# Fitting a Minibinder to the Proline Loop of HigA

The surface covered by this binder consists of a helix bearing basic side chains, a proline-rich loop and a lysine on a nearby strand. It belongs to the killer suppression protein HigA from Gordonia namibiensis.

Target sequence: MIVRYGSGKDRKLASDMKLARRDLGDQQAKGLAKRIKQLESADTLGDVFPPAPGKWHWLTGDRAGQAAGTIKDGLRLIIEPNNGEENPPRDATVVTVVEVSEHYEKRR

Starting minibinder, 77 residues: MTKAQEKFIEKAREIVKAAAFMSDEDDVQDAKDYLIRELGDLAGEVEEEIDNFLDALRAYVKARRALRKLLFGEEDN

Predicted complex (target, then binder):
Amino acid sequence: MIVRYGSGKDRKLASDMKLARRDLGDQQAKGLAKRIKQLESADTLGDVFPPAPGKWHWLTGDRAGQAAGTIKDGLRLIIEPNNGEENPPRDATVVTVVEVSEHYEKRR
Amino acid sequence: MTKAQEKFIEKAREIVKAAAFMSDEDDVQDAKDYLIRELGDLAGEVEEEIDNFLDALRAYVKARRALRKLLFGEEDN
């Protein structure tokens, strides 16, 4: 799939391993790169959902329409599909990275 | 076959189709979590089959990693 970025910070984290290791630590930086490579390798968004790795799932509430995949140690990758109105979200071939964040409930 | 064995085979086939995305033990653990969740109460009837399948899956992921290292060098793994 084509992976777009909602911010330059997230683009740099995804493409610059040295920066990612500095900001996230080694294991989370590797995990982020793995999730991004998974997204790039998949034909459609639906292909990354279980049984594929990453525990990809749809979010609810304030993040309805967005999906999350696990990176490492409570860090997650939040994306949204860029599908046309004619296509279901799982058929999306373009996604946008919205955020790299810890689990929402843990950030109080 | 039992109902548990039939469902196990169905879900194991789905996991095999996704195996190309699996890079490490964390990804295999995600497959295990999926398999146990999908089987629900039936998982207890096929514990040995689950264990043998996951051992094979781990060996596959490890072997693929080792093969890539031999073919493409240390940097490509």

Every structure and outcome here is computed, with nothing measured in a laboratory. Swaps are always in the binder, and each mutant is built on and compared with the best design so far, called the reference.

## The first helix and its neighbours

Problem: Binder Glu14 grazes target Pro51, Ala18 rests on Pro51 and Ala52, and Asp24 forms a salt bridge with Lys34. Is the mutant with p.Glu14Arg, p.Ala18Val and p.Asp24Pro worth pursuing for binding?

Solution: No, it is predicted to bind far worse, and no reliable complex emerges. Charge reversal or a stiffened loop could be responsible, but no swap is isolated.

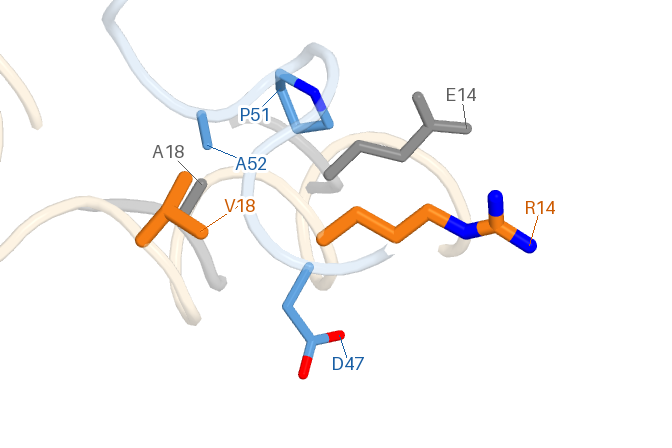
The swaps p.Ala18Val and p.Glu14Arg appear near target Asp47, Pro51 and Ala52, with old side chains gray, new ones orange and target residues blue. Throughout, dashed lines are the polar contacts of just the one model drawn; the discussion ignores those that don't recur across predictions.

Problem: Binder Phe21 lies against target Gln38, Ser41, Ala42, Ala52 and Pro53, while Asp26 pairs with Lys72. What's the likely effect of p.Phe21Tyr with p.Asp26Glu?

Solution: Likely a large loss in binding. The binder's placement becomes uncertain. The added hydroxyl may fit poorly between the target's helix and loop, or the longer acid may pair less well.

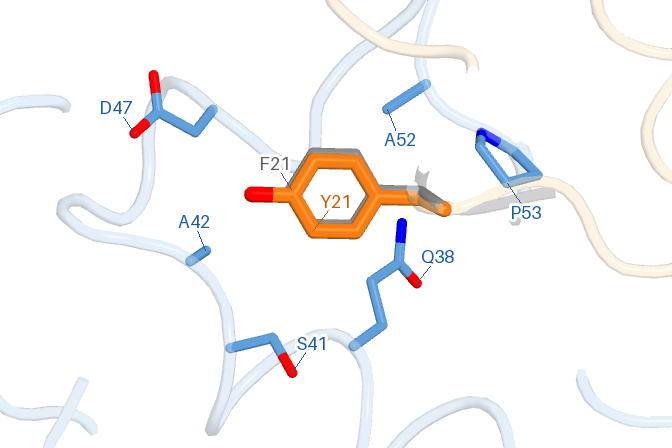
The swap p.Phe21Tyr is shown among target Gln38, Ser41, Ala42 and Pro53.

## Both sides of the proline loop

Problem: Binder Asp30 touches target Pro53, hydrogen-bonds to the Gly54 backbone and forms a salt bridge with Lys55. In what direction, if any, would p.Asp30Phe move binding?

Solution: Upward, by prediction, and this mutant becomes the reference. Phe30 covers target Pro50, Pro51, Ala52 and Lys55, suggesting that nonpolar packing can repay the lost polar bonds. Elsewhere, binder Lys17 pairs with target Asp47 and Ser23 hydrogen-bonds to Lys34, while binder Met22 loses its packing and Asp24 and Asp26 their salt bridges.

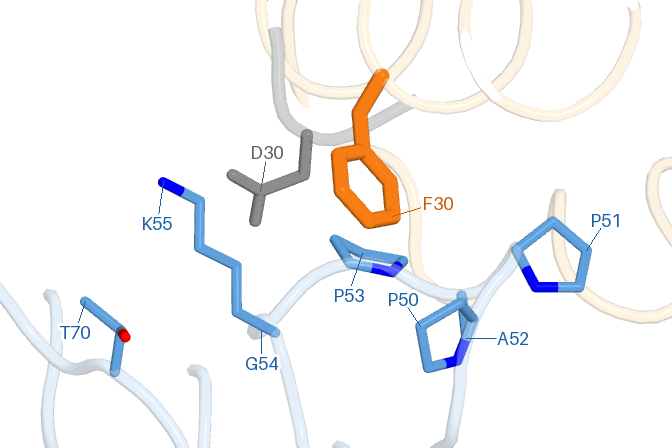
The swap p.Asp30Phe is shown beside the target loop from Pro50 to Lys55.

Problem: The methyl group of binder Ala18 sits on target Pro51 and Ala52. Is p.Ala18Gly worth pursuing for binding?

Solution: No, predicted binding is far worse, with no dependable docking. Glycine removes the methyl and favors helices less, so both packing and the binder's fold may suffer.

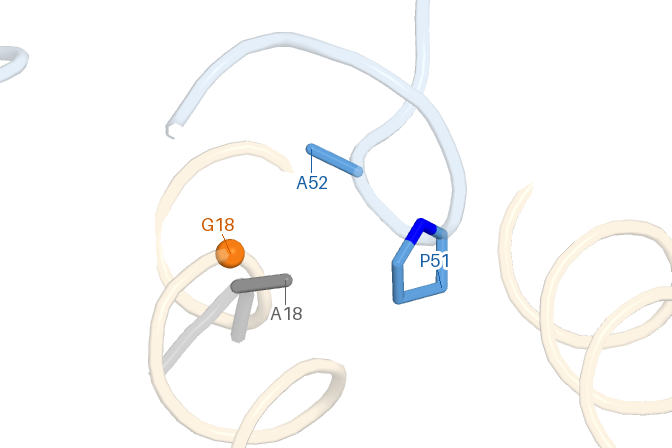
The swap p.Ala18Gly is shown facing target Pro51 and Ala52.

## The binder's loop and the target's helix

Problem: Binder Phe21 contacts target Gln38, Ser41, Ala42 and Pro53. Binder Ser23 and Asp27 both bond to target Lys34, and Asp27 also touches Pro53. What's the likely effect of p.Phe21His, p.Ser23Trp and p.Asp27Glu?

Solution: Likely a loss in binding. His21 meets target Ala42, Ala52 and Pro53, Trp23 lies on Lys34 and Lys37, and Glu27 pairs with Arg35. Despite some new contacts, position 21 leaves target Gln38 and Ser41, and binder Phe30 leaves Pro50 and Pro51, which may explain the decline.

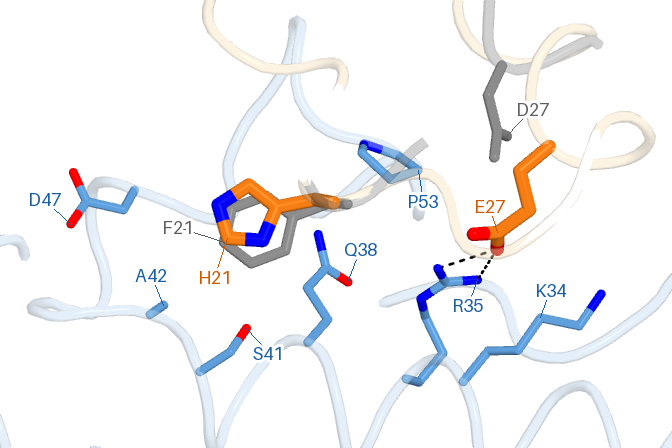
The swaps p.Phe21His and p.Asp27Glu appear with target Lys34, Arg35, Gln38 and Pro53.

Problem: Binder Ser23 hydrogen-bonds to target Lys34, which the binder's terminal Asn77 only brushes. In what direction, if any, would p.Ser23Ile with p.Asn77Phe move binding?

Solution: Sharply downward, by prediction. Ile23 leans on target Lys34 without a hydrogen bond, Phe77 reaches target Met17 and Lys30, and the salt bridge to target Asp47 disappears. These contacts do not readily explain so large a drop.

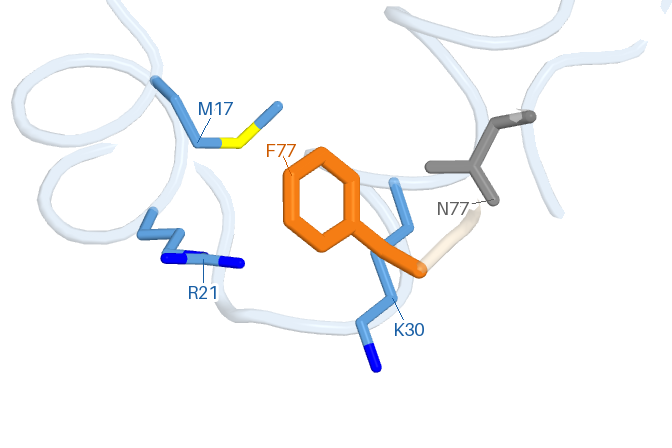
The swap p.Asn77Phe appears near target Met17, Arg21 and Lys30, with the old binder laid onto the new pose.

## Around the target's Pro51 and Pro53

Problem: Binder Glu14 contacts target Pro51, Ala18 contacts Pro51 and Ala52, and Met22 skims Pro51 and Pro53. Is the mutant with p.Glu14Asp, p.Ala18Val and p.Met22Tyr worth pursuing for binding?

Solution: Yes, it is predicted to bind better, and all three swaps enter the reference. Tyr22 hydrogen-bonds to the target's Pro51 backbone and rests on Pro53, Val18 keeps alanine's partners, and Asp14 hardly reaches Pro51. Binder Asp24 and Asp26 regain their salt bridges as Lys17 and Ser23 lose their bonds. Tyrosine is a plausible contributor, though not isolated here. Valine at 18 is evidently acceptable in this setting, despite its presence in the first mutant.

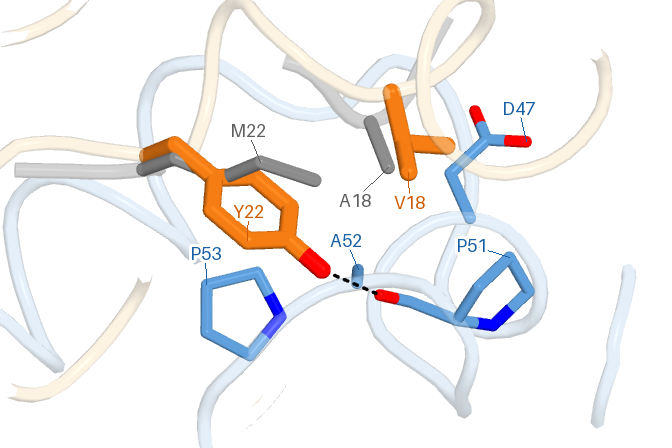
The swaps p.Ala18Val and p.Met22Tyr appear beside target Pro51, Ala52 and Pro53.

Problem: Binder Phe30 now spans target Pro50 through Pro53, plus Lys55. What's the likely effect of p.Phe30Ala?

Solution: Likely a large loss in binding. Ala30 makes no lasting contact with the target, probably because a methyl offers neither a ring's reach nor aspartate's polar bonds.

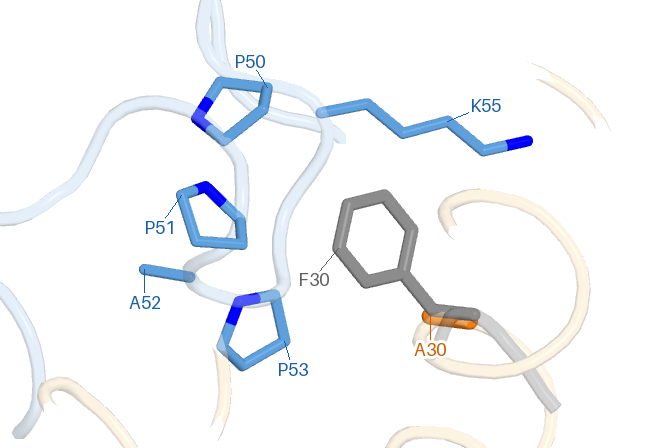
The swap p.Phe30Ala is shown with target Pro50, Pro51, Pro53 and Lys55.

Problem: Binder Tyr22 engages the target's Pro51 backbone and Pro53, Asp26 pairs with Lys72, and Asp76 grazes Lys30. In what direction, if any, would p.Tyr22Phe, p.Asp26Asn and p.Asp76Glu move binding?

Solution: Far downward, in a prediction that settles on no clear arrangement. Removing a hydrogen-bonding hydroxyl and a paired charge could both hurt, but their shares cannot be separated.

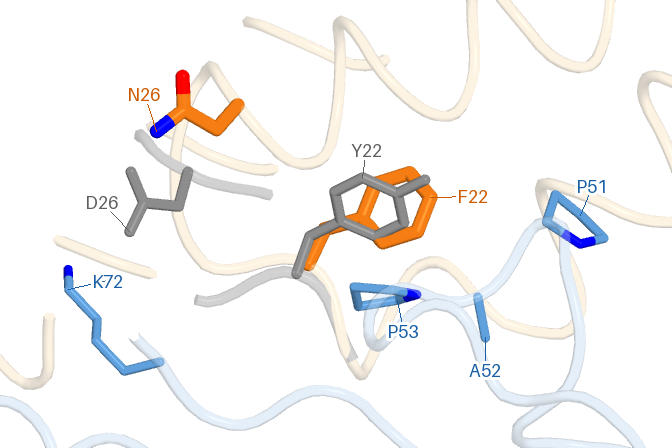
The swaps p.Tyr22Phe and p.Asp26Asn appear with target Pro51, Pro53 and Lys72.

Problem: Binder Tyr22 bonds to the target's Pro51 backbone and covers Pro53. Is p.Tyr22Ala alone worth pursuing for binding?

Solution: No, it is expected to bind far worse, and the binder cannot be placed reliably. This single swap shows that the reference depends on the tyrosine, presumably for its ring, its hydroxyl or both.

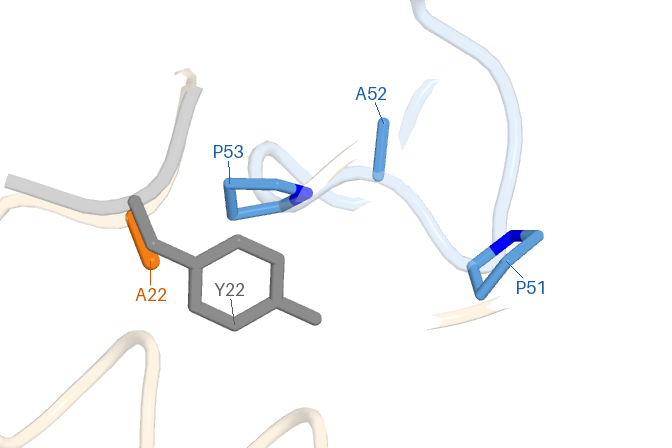
The swap p.Tyr22Ala is shown against target Pro51, Ala52 and Pro53.

Problem: Binder Asp14 brushes target Pro51, while Phe21 nestles among Gln38, Ser41, Ala42, Ala52 and Pro53. What's the likely effect of p.Asp14Glu with p.Phe21Ala?

Solution: Likely a loss in binding. Glu14 remains marginal, Ala21 keeps only target Pro53, and the salt bridge to target Lys72 goes. The missing ring seems the likelier cause, although the swaps come together.

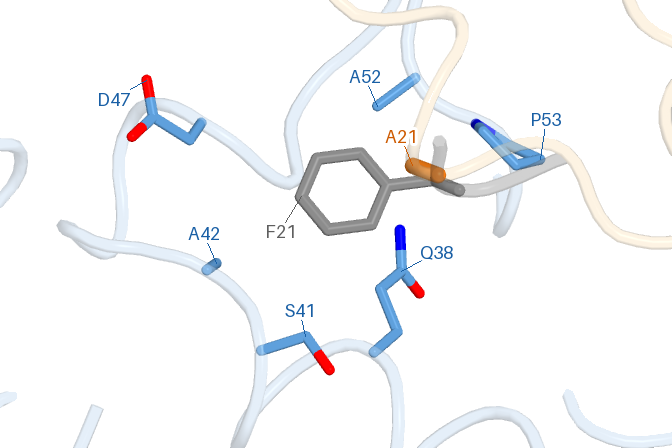
The swap p.Phe21Ala is shown among target Gln38, Ser41, Ala42 and Pro53.

## The second helix and the target's lysines

Problem: Binder Asp24 and Asp26 pair with target Lys34 and Lys72 respectively, and Phe30 covers the proline loop. In what direction, if any, would p.Asp24Val, p.Asp26Asn and p.Phe30Leu move binding?

Solution: Steeply downward, as computed, with no trustworthy complex. Removing acids probably weakens the match to this basic surface, and leucine may not replace the flat ring.

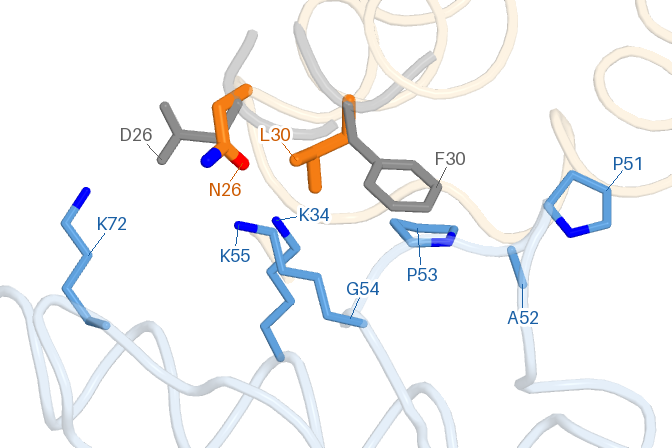
The swaps p.Phe30Leu and p.Asp26Asn appear near target Pro53, Lys55 and Lys72, with the mutant laid onto the reference pose.

Problem: Binder Phe30 touches target Pro50 through Pro53 and Lys55, while binder Asp33 has no consistent partner. Is p.Phe30Asp with p.Asp33Glu worth pursuing for binding?

Solution: Yes, modelled binding improves, and this mutant becomes the reference. Asp30 again touches target Pro53 and Lys55 and hydrogen-bonds to the Gly54 backbone, while Glu33 forms a salt bridge with Lys55. Binder Asp24 and Asp27 also settle against target Lys34. Undoing an earlier gain may work because the surroundings differ: Tyr22 now covers part of the loop, and the longer Glu33 may reach the lysine more easily.

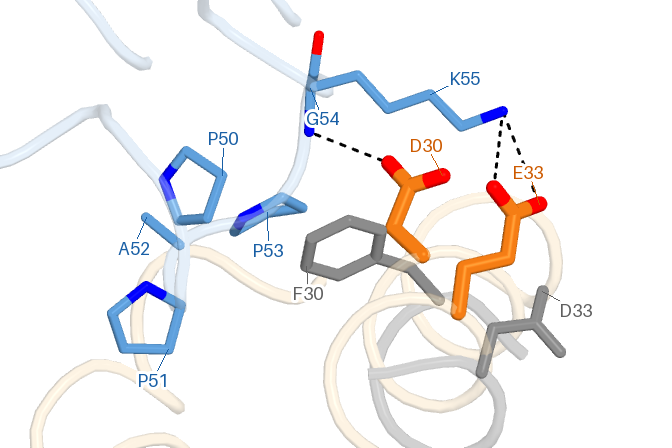
The swaps p.Phe30Asp and p.Asp33Glu appear beside target Pro53, Gly54 and Lys55.

## Across the central face

Problem: Binder Val18 sits on target Pro51 and Ala52, Asp26 pairs with Lys72, and Asp27 bridges Lys34 and Arg35. What's the likely effect of p.Val18Met, p.Asp26Tyr and p.Asp27Leu?

Solution: Likely a large loss in binding. No convincing placement results. The new side chains cannot form salt bridges and methionine may crowd the loop, but either explanation is an inference.

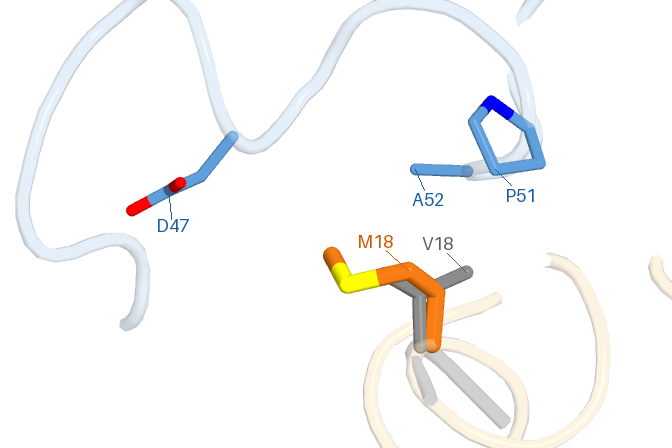
The swap p.Val18Met appears near target Asp47, Pro51 and Ala52, with the mutant laid onto the reference pose.

Problem: Binder Tyr22 contacts target Pro51 through Pro53, Asp24 pairs with Lys34, and Asp27 with Lys34 and Arg35. In what direction, if any, would p.Tyr22Val, p.Asp24Tyr and p.Asp27Trp move binding?

Solution: Strongly downward, by prediction, and the docking is unresolved. Valine lacks tyrosine's reach and hydroxyl, and bulky aromatics may be poor substitutes for acids beside the target's basic helix.

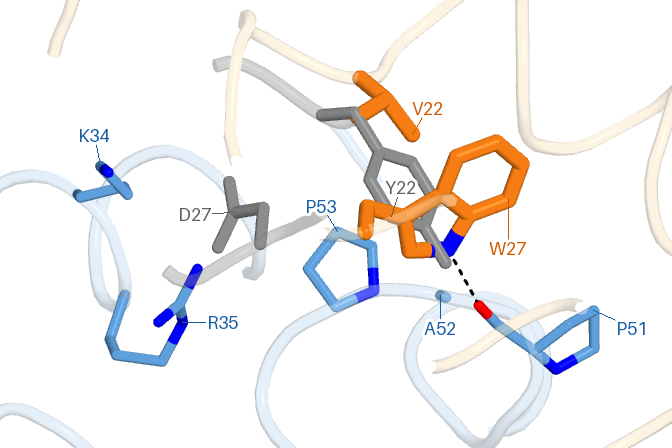
The swaps p.Asp27Trp and p.Tyr22Val appear with target Lys34, Arg35, Pro51 and Pro53.

Problem: Binder Tyr22 bonds to target Pro51 and lies on Ala52 and Pro53, while Glu33 pairs with Lys55. Is p.Tyr22Trp with p.Glu33Asp worth pursuing for binding?

Solution: No, computed binding is far worse. Trp22 keeps only target Pro53, whereas Asp33 still pairs with Lys55. That points toward the lost tyrosine contacts, without excluding a cost from the shorter acid.

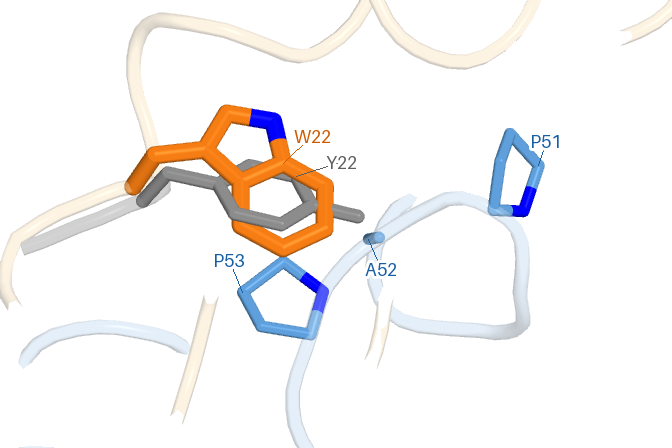
The swap p.Tyr22Trp is shown beside target Pro51, Ala52 and Pro53.

Problem: Binder Val18 meets target Pro51 and Ala52, Phe21 meets Gln38, Ala42 and Pro53, and binder Tyr34 covers Pro50 and Pro51. What's the likely effect of p.Val18Ile, p.Phe21His and p.Tyr34Gln?

Solution: Likely a large loss in binding, with no well-defined complex. Greater polarity at 21 and 34, or extra bulk at 18, may spoil the packing around the prolines.

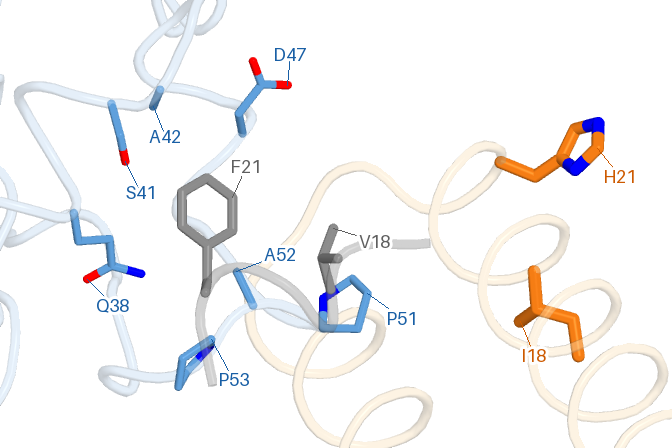
The swaps p.Phe21His and p.Val18Ile appear near target Gln38, Ala42, Pro51 and Pro53, with the mutant laid onto the reference pose.

## The whole interface

The best design carries p.Glu14Asp, p.Ala18Val, p.Met22Tyr and p.Asp33Glu, with position 30 back at aspartate. It is predicted to bind far better than the start, through a confidently modelled interface.

Final sequence: MTKAQEKFIEKARDIVKVAAFYSDEDDVQDAKEYLIRELGDLAGEVEEEIDNFLDALRAYVKARRALRKLLFGEEDN

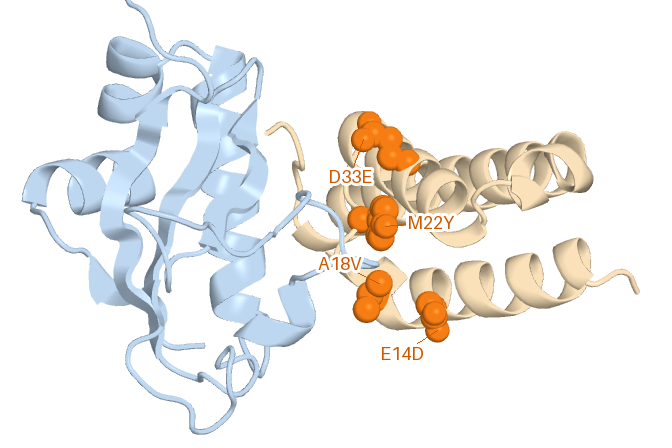
The final complex shows the target in pale blue and the binder in pale orange, with side chains that differ from the start as orange spheres.

The predictions favor a binder that encloses the target's Pro50 to Pro53 segment with a compact nonpolar residue at 18, phenylalanine at 21 and tyrosines at 22 and 34. Tyr22 adds a hydrogen bond to the target backbone. Single swaps support the importance of positions 18, 22 and 30, while evidence for the others comes from contacts and combined swaps.

Around this core, the predictions favor acids: binder Asp24 and Asp27 for target Lys34, Asp27 also for Arg35, Asp26 for Lys72, and Glu33 for Lys55. Binder position 30 can engage the loop through phenylalanine's packing or aspartate's backbone bond, depending on its neighbours. The predictions argue against glycine at 18 and alanine at 22 or 30, and against combinations that replace Phe21 or Tyr22, enlarge Ser23, or trade several interface acids for uncharged side chains.